The target is a putative pre-16S rRNA nuclease from a Myxococcales bacterium.

Target sequence: MTAPTGRVMGLDIGDRTIGIAISDPGWIIATGVTTVRRTRPADDLEALRALVEAHEITRLVVGWPLRLDGQPGEQTRKVGVLARAIREALGLPVERMDERLTTVAAERALREGGVHGRERRQVVDQVAATLILQGWLDRRQARRRRAEEDGAAG

Starting minibinder sequence: DLSFDLKSGIYKAYVVPEGKNTAYILFETEDGDYTAFRAEVSKKTMKKIKKTKNYLVKIERKGDIAKSILIDYDTGEKLAETELNLPR

Predicted complex (target, then binder):
Amino acid sequence: MTAPTGRVMGLDIGDRTIGIAISDPGWIIATGVTTVRRTRPADDLEALRALVEAHEITRLVVGWPLRLDGQPGEQTRKVGVLARAIREALGLPVERMDERLTTVAAERALREGGVHGRERRQVVDQVAATLILQGWLDRRQARRRRAEEDGAAG
Amino acid sequence: DLSFDLKSGIYKAYVVPEGKNTAYILFETEDGDYTAFRAEVSKKTMKKIKKTKNYLVKIERKGDIAKSILIDYDTGEKLAETELNLPR
């Protein structure tokens, strides 16, 4: 289990946009901060590099958009291609986080809570990235607690 | 730092079910960023989440610890409560 160093960045990778969330340095709380509008792959990678440098990012977490039946789909493959490109270009660990149920629920909650209009996609993307990253942070904490209880720290 | 700027206050909240007895409580900070935290949610509250769409979250911060209280906007009922350890 890696001790916190720097911040973690969570990504919700879509066809046209990438939602961005970042953690605190203690890896406790995720905050959705912006959305990157995708253009060309090289430009997308440079935008991500700028965020990595600005926020001292040491690890990325990418939402893994399995289909609702749990099987990979075309979106899963597209995300995998970009995730590999990110790891190769930025030289940082890139982890995957299953997002299928949480992201669908987030979109519904925002719509029902009154988030409408043409800018809603940017908000949804930021929120999805927040929940992806927060899910990863919470899961890590749970794994750490179990490791401590089992005496497996080593 | 954005995660360190969680202030005491009352925020418009959104509730995203996650597990049988858990949900993320999501809210927008004054800077337009989004913060979420995981809360345990009673069976009674989970049923209300399906019917209620307007929430507030009250954040009461004391040092490195914040108490969060999810509130039904329309009735004022406390729906859930959790404690957050905040980074320094």
């Amino acid at each position: 289990m890696t001790a916190p160093t720097g911040r973690v960045m969570g990504l919700d990778i879509g066809d046209r946009t990438i939602g961005i969330a970042i953690s605190d340095p203690g890896w406790i709380i995720a905050t959705g901060v912006t959305t990157v509008r995708r253009t060309r792959p090289a430009d997308d990678l440079e935008a991500l590099r700028a965020l990595v440098e600005a926020h001292e990012i040491t690890r990325l977490v990418v939402g893994w958009p399995l289909r609702l039946d749990g099987q990979p789909g075309e979106q899963t493959r597209k995300v995998g291609v970009l995730a590999r490109a990110i790891r190769e270009a930025l030289g940082l660990p890139v982890e995957r986080m299953d997002e299928r149920l949480t992201t669908v629920a987030a979109e519904r909650a925002l719509r029902e809570g009154g988030v409408h209009g043409r800018e809603r996609r940017q908000v949804v993307d930021q929120v999805a990235a927040t929940l992806i990253l927060q899910g990863w942070l919470d899961r890590r904490q749970a794994r750490r607690r179990r490791a401590e209880e089992d005496g497996a720290a080593g | 730092d954005l995660s360190f700027d969680l202030k005491s206050g009352i925020y418009k909240a959104y509730v995203v079910p996650e597990g049988k007895n858990t949900a993320y409580i999501l809210f927008e900070t004054e800077d337009g960023d989004y913060t979420a935290f995981r809360a345990e949610v009673s069976k009674k509250t989970m049923k209300k989440i399906k019917k209620t769409k307007n929430y507030l979250v009250k954040i009461e911060r004391k040092g490195d610890i914040a108490k969060s209280i999810l509130i039904d906007y329309d009735t004022g009922e406390k729906l859930a409560e959790t404690e957050l350890n905040l980074p320094r």

All structures and binding effects described here are computed predictions, not experimental measurements.

## Variant 1: Val16Asn

Swapping the binder's Val16 for asparagine makes it far less likely to bind, by the model. Val16 sits on the binder's first strand and rests against the target's Ala105, Ala106 and Leu131. With asparagine there, the model finds no convincing way to dock the two proteins. The patch is nonpolar, so an amide would probably shed its water without gaining hydrogen bonds in return. The starting design remains the running best.

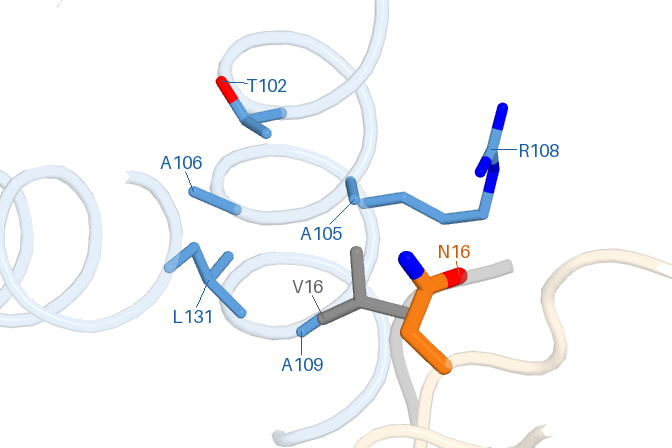
Val16Asn near the target's Ala105, Ala106 and Leu131, with the old side chain in gray, the new one in orange and target residues in blue. Only one of the repeated predictions is pictured each time, with dashes for its possible hydrogen bonds; the description keeps to bonds found in a majority of the models.

## Variant 2: Val15Tyr and Glu18His

With Val15Tyr and Glu18His, the binder is about as likely to bind as before, by the model. Position 15, on the first strand, only grazes the target's Ala109 as either valine or tyrosine. In the following loop, Glu18 brushes the target's Thr102, while histidine makes no lasting contact. The binder's Val16 also loses touch with the target's Leu131. Both swapped positions seem too peripheral to matter much, and neither swap is kept.

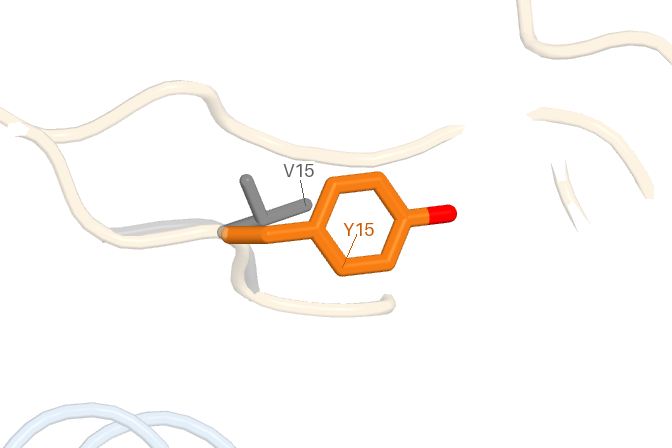
Val15Tyr, with no target residue close enough to be drawn.

## Variant 3: Tyr34Arg

By the model, Tyr34Arg leaves the binder far less likely to bind. Tyr34 lies on the binder's third strand, where its backbone hydrogen-bonds to the backbone of the target's Gly32. It also lies against Val123 and Val127 on a target helix. The arginine variant has no reliable placement. Arginine could form the same backbone bond, so the likelier problem is a flexible, charged side chain replacing a ring beside two valines. Tyrosine stays.

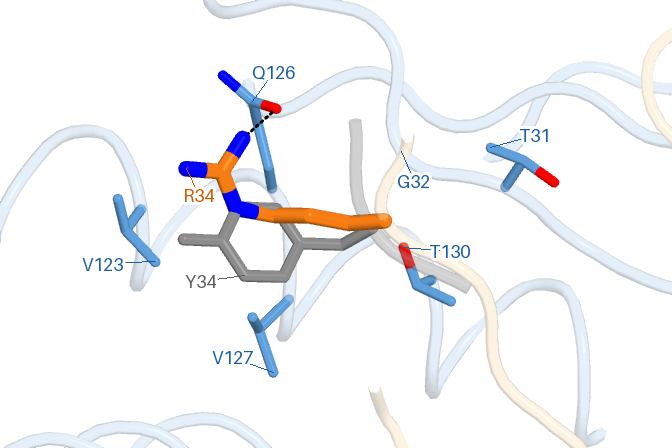
Tyr34Arg beside the target's Gly32, Val123 and Val127.

## Variant 4: Ser3Val and Lys12Asn

The pair Ser3Val and Lys12Asn is far less likely to bind, by the model, and is dropped. Ser3, in the binder's opening loop, touches the target's Asp24, and Lys12, on the first strand, just reaches the target's Gly113. The variant cannot be docked with any certainty. Valine may be a poor neighbor for an aspartate, and asparagine lacks lysine's reach and charge, but such light contacts do not explain so large a drop.

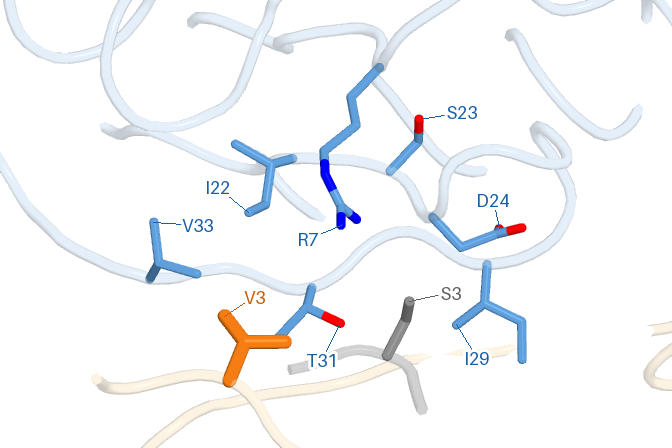
Ser3Val near the target's Arg7 and Asp24, with the variant overlaid on the earlier design's pose.

## Variant 5: Val16Ala and Tyr24Pro

Combining Val16Ala with Tyr24Pro gives a design that is far less likely to bind, by the model. Tyr24, on the binder's second strand, lies against the target's Leu131 and Gln134 and hydrogen-bonds to its Asp138. No dependable complex emerges after the swaps. Alanine would cover less of the nonpolar patch under Val16, while proline, which lacks a backbone NH, could disrupt the binder's sheet. Either might be responsible, and both are discarded.

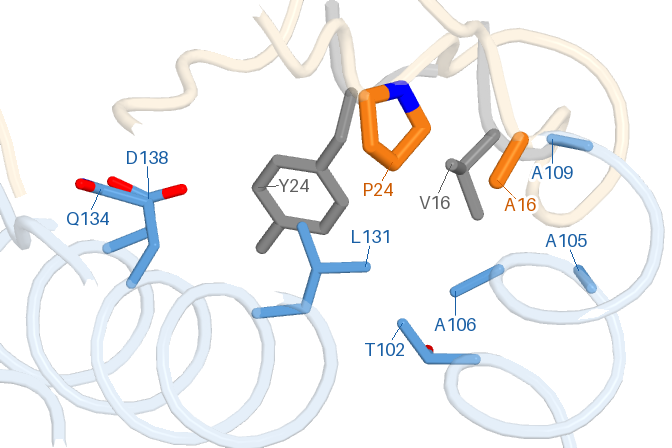
Val16Ala and Tyr24Pro, overlaid on the earlier pose, near the target's Ala105, Leu131, Gln134 and Asp138.

## Variant 6: Val16Ile and Arg38Glu

Val16Ile with Arg38Glu also comes out far less likely to bind, by the model, which cannot settle on a docked arrangement. Arg38, on the binder's third strand, normally touches the target's Asp138, so glutamate would bring two negative charges together. Isoleucine keeps position 16 nonpolar, though its extra carbon might crowd the target's Ala105 and Leu131. Repulsion is a plausible cause, but the pair cannot be untangled. The starting design stands.

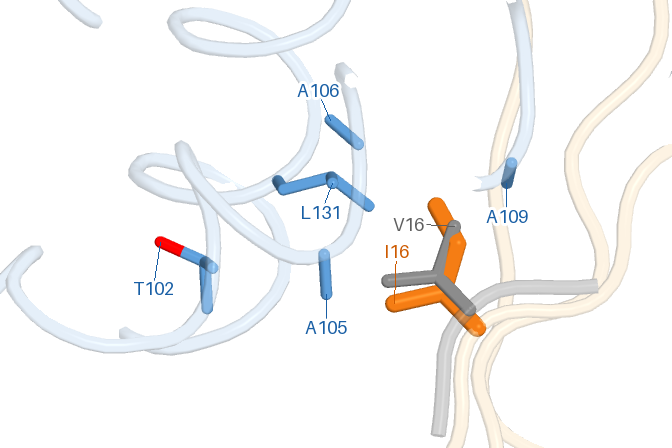
Val16Ile beside the target's Ala105, Ala106 and Leu131.

## Variant 7: Ser3Asp and Leu86Phe

Ser3Asp and Leu86Phe together make the binder more likely to bind, by the model. Leu86, in the binder's tail, only skims the target's Ile29, whereas phenylalanine settles against both Ile28 and Ile29. Position 3 trades its contact with the target's Asp24 for light brushes with Arg7 and Pro25.

Elsewhere, the binder's Thr35 now touches the target's Ile29 and hydrogen-bonds to its Thr31, while the binder's Pro87 leaves the target's Asp24. A broad ring covering two isoleucines is an appealing explanation, although an aspartate near an arginine could help too. Both swaps enter the new running best.

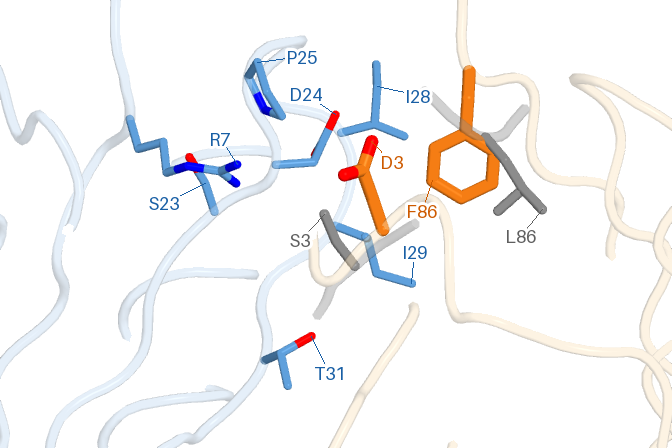
Ser3Asp and Leu86Phe with the target's Arg7, Asp24, Pro25, Ile28 and Ile29.

## Variant 8: Lys12Phe and Ala36Thr

Adding Lys12Phe and Ala36Thr makes the running best far less likely to bind, by the model, and no credible pose remains. Ala36, on the binder's third strand, sits in light contact with the target's Ile29, Ala30, Thr130, Leu131 and Gln134. A residue so surrounded may have no room for a branched side chain. However, phenylalanine also removes the lysine beside the target's Gly113, so the cause is uncertain. Neither swap is kept.

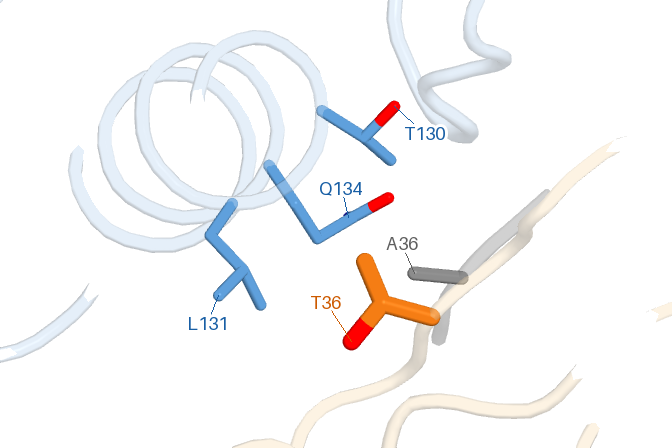
Ala36Thr next to the target's Thr130, Leu131 and Gln134.

## Variant 9: Tyr34Thr

On its own, Tyr34Thr is far less likely to bind, by the model. In the running best, Tyr34 contacts the target's Val123 and Val127, and its backbone hydrogen-bonds to the target's Gly32 and Thr130. The threonine variant gives no trustworthy complex. Threonine suits strands and retains a hydroxyl, but is probably too short to cover the valines. Together with the arginine result, this suggests a need for a large nonpolar surface, and tyrosine is retained.

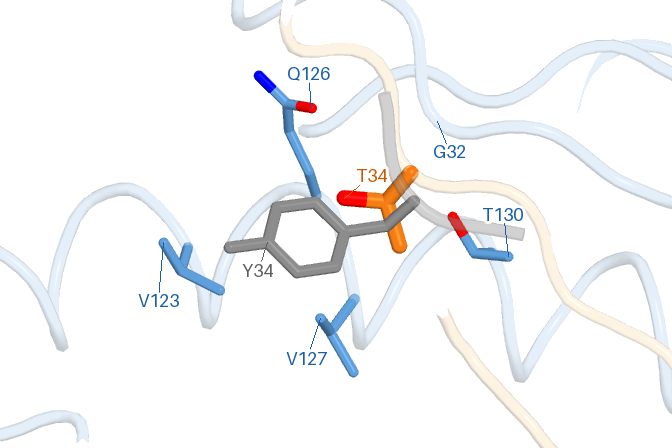
Tyr34Thr facing the target's Val123, Val127 and Thr130.

## Variant 10: Asp1Ser, Leu2Val and Lys12Pro

With Asp1Ser, Leu2Val and Lys12Pro, the binder is far less likely to bind, by the model, and its position on the target becomes uncertain. In the running best's opening loop, Asp1 has no stable target contact and Leu2 leans on the target's Thr31. Valine would shorten that reach, while proline could distort the first strand near the target's Gly113. The three effects cannot be separated, and all three swaps are dropped.

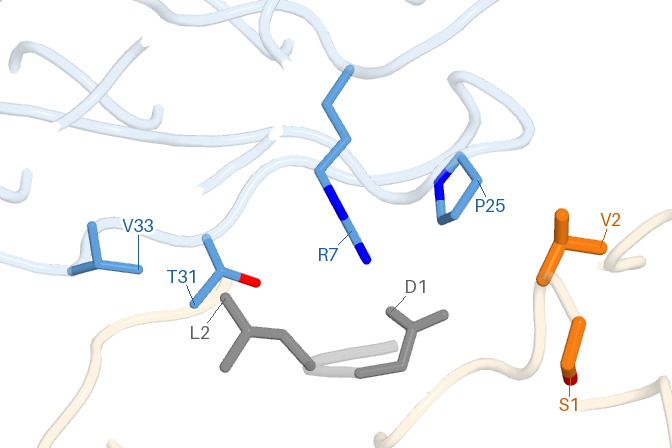
Leu2Val and Asp1Ser, overlaid on the earlier pose, near the target's Arg7, Pro25, Thr31 and Val33.

## Variant 11: Asp3Tyr and Arg38Tyr

By the model, the double swap Asp3Tyr and Arg38Tyr is far less likely to bind. The binder's Asp3 lies at the fringe of the target's Arg7 and Pro25, and its Arg38 touches the target's Asp138. With two tyrosines, no clear binding mode appears. Each swap replaces a charge that complements its target neighbor with a bulky neutral ring, so either could be costly. The running best is unchanged.

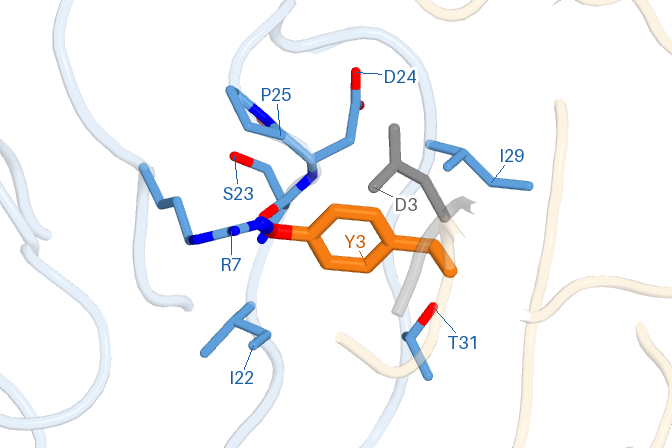
Asp3Tyr near the target's Arg7, Asp24 and Pro25.

## Variant 12: Tyr34Lys and Leu84Glu

Tyr34Lys paired with Leu84Glu is far less likely to bind, by the model, and yields no firm pose. Lysine takes away the ring that meets the target's Val123 and Val127, echoing the arginine variant. Leu84, on the binder's sixth strand, lightly touches the target's Ile29, so glutamate would put another charge beside a nonpolar residue. Losing the ring could be enough, though glutamate may contribute. Both swaps are set aside.

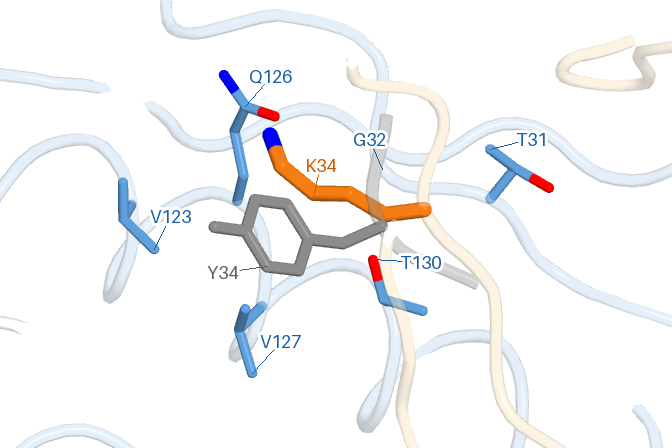
Tyr34Lys, overlaid on the earlier pose, beside the target's Gly32, Val123 and Val127.

## Variant 13: Asp33Ser and Leu84Phe

Asp33Ser with Leu84Phe is about as likely to bind as the running best, by the model. On the binder's third strand, Asp33 touches the target's Thr31, while serine instead hydrogen-bonds to the backbone of the target's Gly32. Phe84 meets the target's Ile29 more fully than leucine does.

The binder also gains contacts from Leu26 to the target's Leu110 and from Phe86 to the target's Asp24, but its Thr35 loses Ile29. These new contacts bring no clear predicted benefit, and neither swap is carried forward.

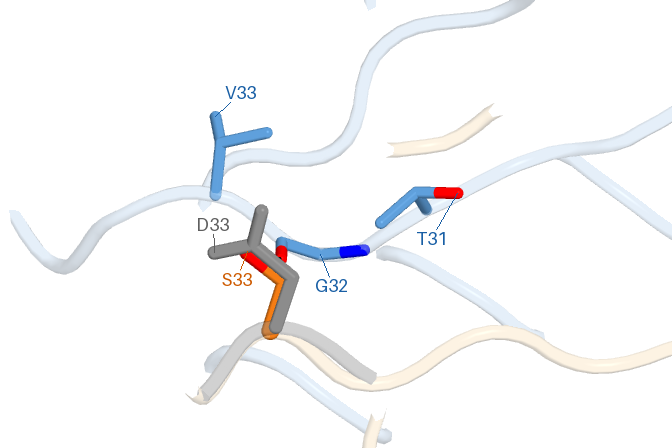
Asp33Ser alongside the target's Thr31, Gly32 and Val33.

## Variant 14: Lys12Gln

The single swap Lys12Gln is less likely to bind, by the model, and is not kept. Lysine and glutamine both make only glancing contact with the target's Gly113, so the contacts do not explain the drop. Gly113 lies at the end of a helix, where exposed backbone carbonyls can favor a positive charge. That preference would also fit the earlier variants that lose Lys12, though each carries other swaps.

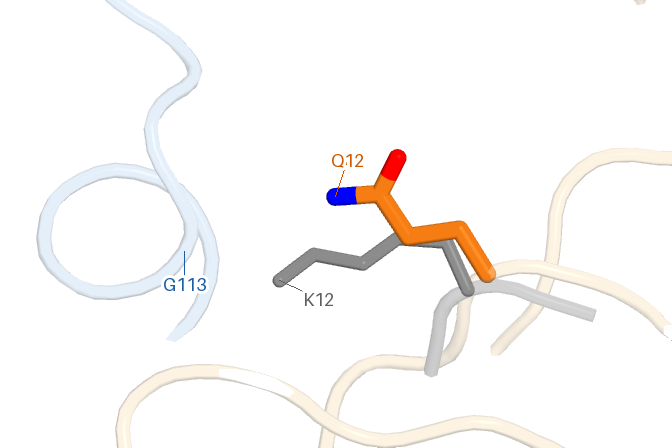
Lys12Gln near the target's Gly113.

## Variant 15: Asp33Asn

With Asp33Asn alone, the binder becomes more likely to bind, by the model. Asparagine keeps aspartate's contact with the target's Thr31 and adds one with Gly32, while the binder's Phe86 picks up the target's Asp24. A neutral amide of nearly the same shape may sit more easily against this target strand than a carboxylate does. Serine is neutral too and brings no gain alongside Leu84Phe, so shape may matter as well as charge. Asn33 joins the running best.

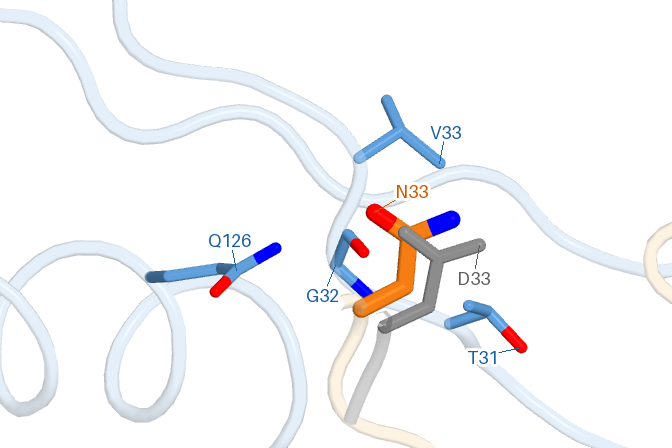
Asp33Asn beside the target's Thr31, Gly32, Val33 and Gln126.

## Variant 16: Leu6Phe and Leu26Tyr

Introducing Leu6Phe and Leu26Tyr leaves the binder far less likely to bind, by the model, with no well-defined complex. Leu6, in the binder's opening loop, rests on the target's Ile29, and Leu26, on the second strand, rests on the target's Val127. Both leucines already have nonpolar partners, and a larger, stiffer ring might crowd either site. The leucines stay.

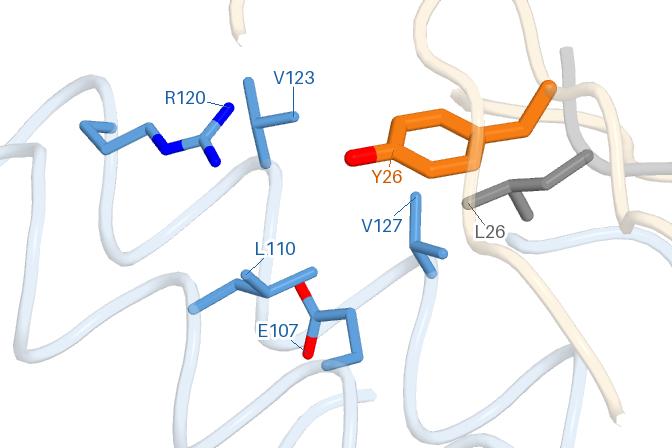
Leu26Tyr near the target's Leu110, Val123 and Val127.

## Variant 17: Leu6Met, Tyr24Thr and Tyr34Phe

The combination of Leu6Met, Tyr24Thr and Tyr34Phe is more likely to bind, by the model. Flexible Met6 keeps the contact with the target's Ile29. Tyr24 touches the target's Thr102, Leu131 and Gln134 in the running best, and the smaller threonine retains only Leu131. Phe34 preserves the backbone bond to the target's Gly32 and the contacts with Val123 and Val127. It loses the bond to the target's Thr130 but reaches Leu110.

Nearby, the binder's Leu26 gains the target's Leu131, and its Ala36 presses more closely on the target's Gln134. The binder's Val16 leaves the target's Ala105 and Ala106, and its Asn33 leaves the target's Thr31. A ring without a hydroxyl may suit the nonpolar site around position 34, but no one swap can take the credit. All three are kept.

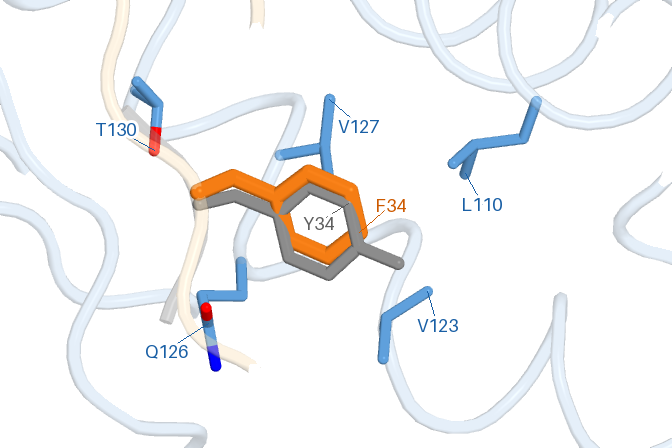
Tyr34Phe among the target's Leu110, Val123, Val127 and Thr130.

## The resulting design

The best design overall carries Ser3Asp, Leu6Met, Tyr24Thr, Asp33Asn, Tyr34Phe and Leu86Phe. By the model, it is far more likely to bind than the starting design, and its interface is predicted with confidence.

Final sequence: DLDFDMKSGIYKAYVVPEGKNTATILFETEDGNFTAFRAEVSKKTMKKIKKTKNYLVKIERKGDIAKSILIDYDTGEKLAETELNFPR

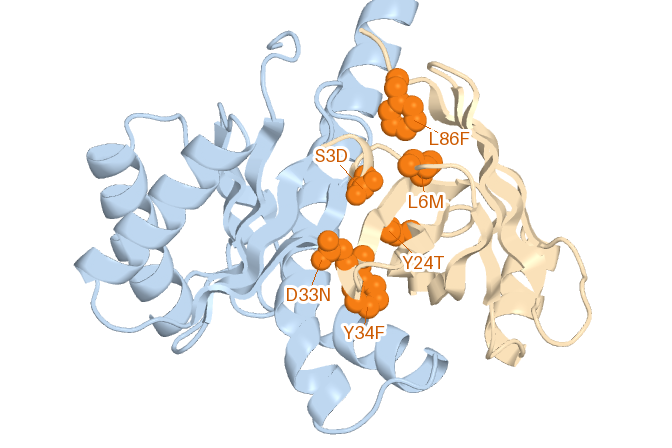
The whole final complex, with the target in pale blue, the binder in pale orange and side chains that differ from the start as orange spheres.

## What this target wants

The predictions favor a binder strand that pairs with the target's edge. The backbones of the binder's Phe34 and Ala36 bond to the target's Gly32 and Ala30, while its Thr35 bonds to the target's Thr31. Along this strand, they favor asparagine over aspartate at 33, an aromatic ring at 34 and, more tentatively, a small residue at 36.

Against the target's helices, the favored side chains are mostly nonpolar. The binder's Phe34 covers Leu110, Val123 and Val127, its Tyr14 meets Ala109, Leu110 and neighboring residues, and its Val16, Thr24 and Leu26 gather around Leu131. On the other side of the paired strand, the binder's Met6, Phe86 and Pro87 cover the target's Ile28 and Ile29, and its Phe4 lies against the target's Thr31, Val33 and His55.

At the margins, the predictions favor keeping the binder's Lys12, which ends up hydrogen-bonded to the backbone of the target's Gly113, and probably its Arg38 beside the target's Asp138. The clearest things to avoid are arginine or threonine at 34, asparagine at 16 and glutamine at 12. Prolines in the strands, an acid at 38 and rings at 6 or 26 also look unfavorable, though they appear only in combination with other swaps.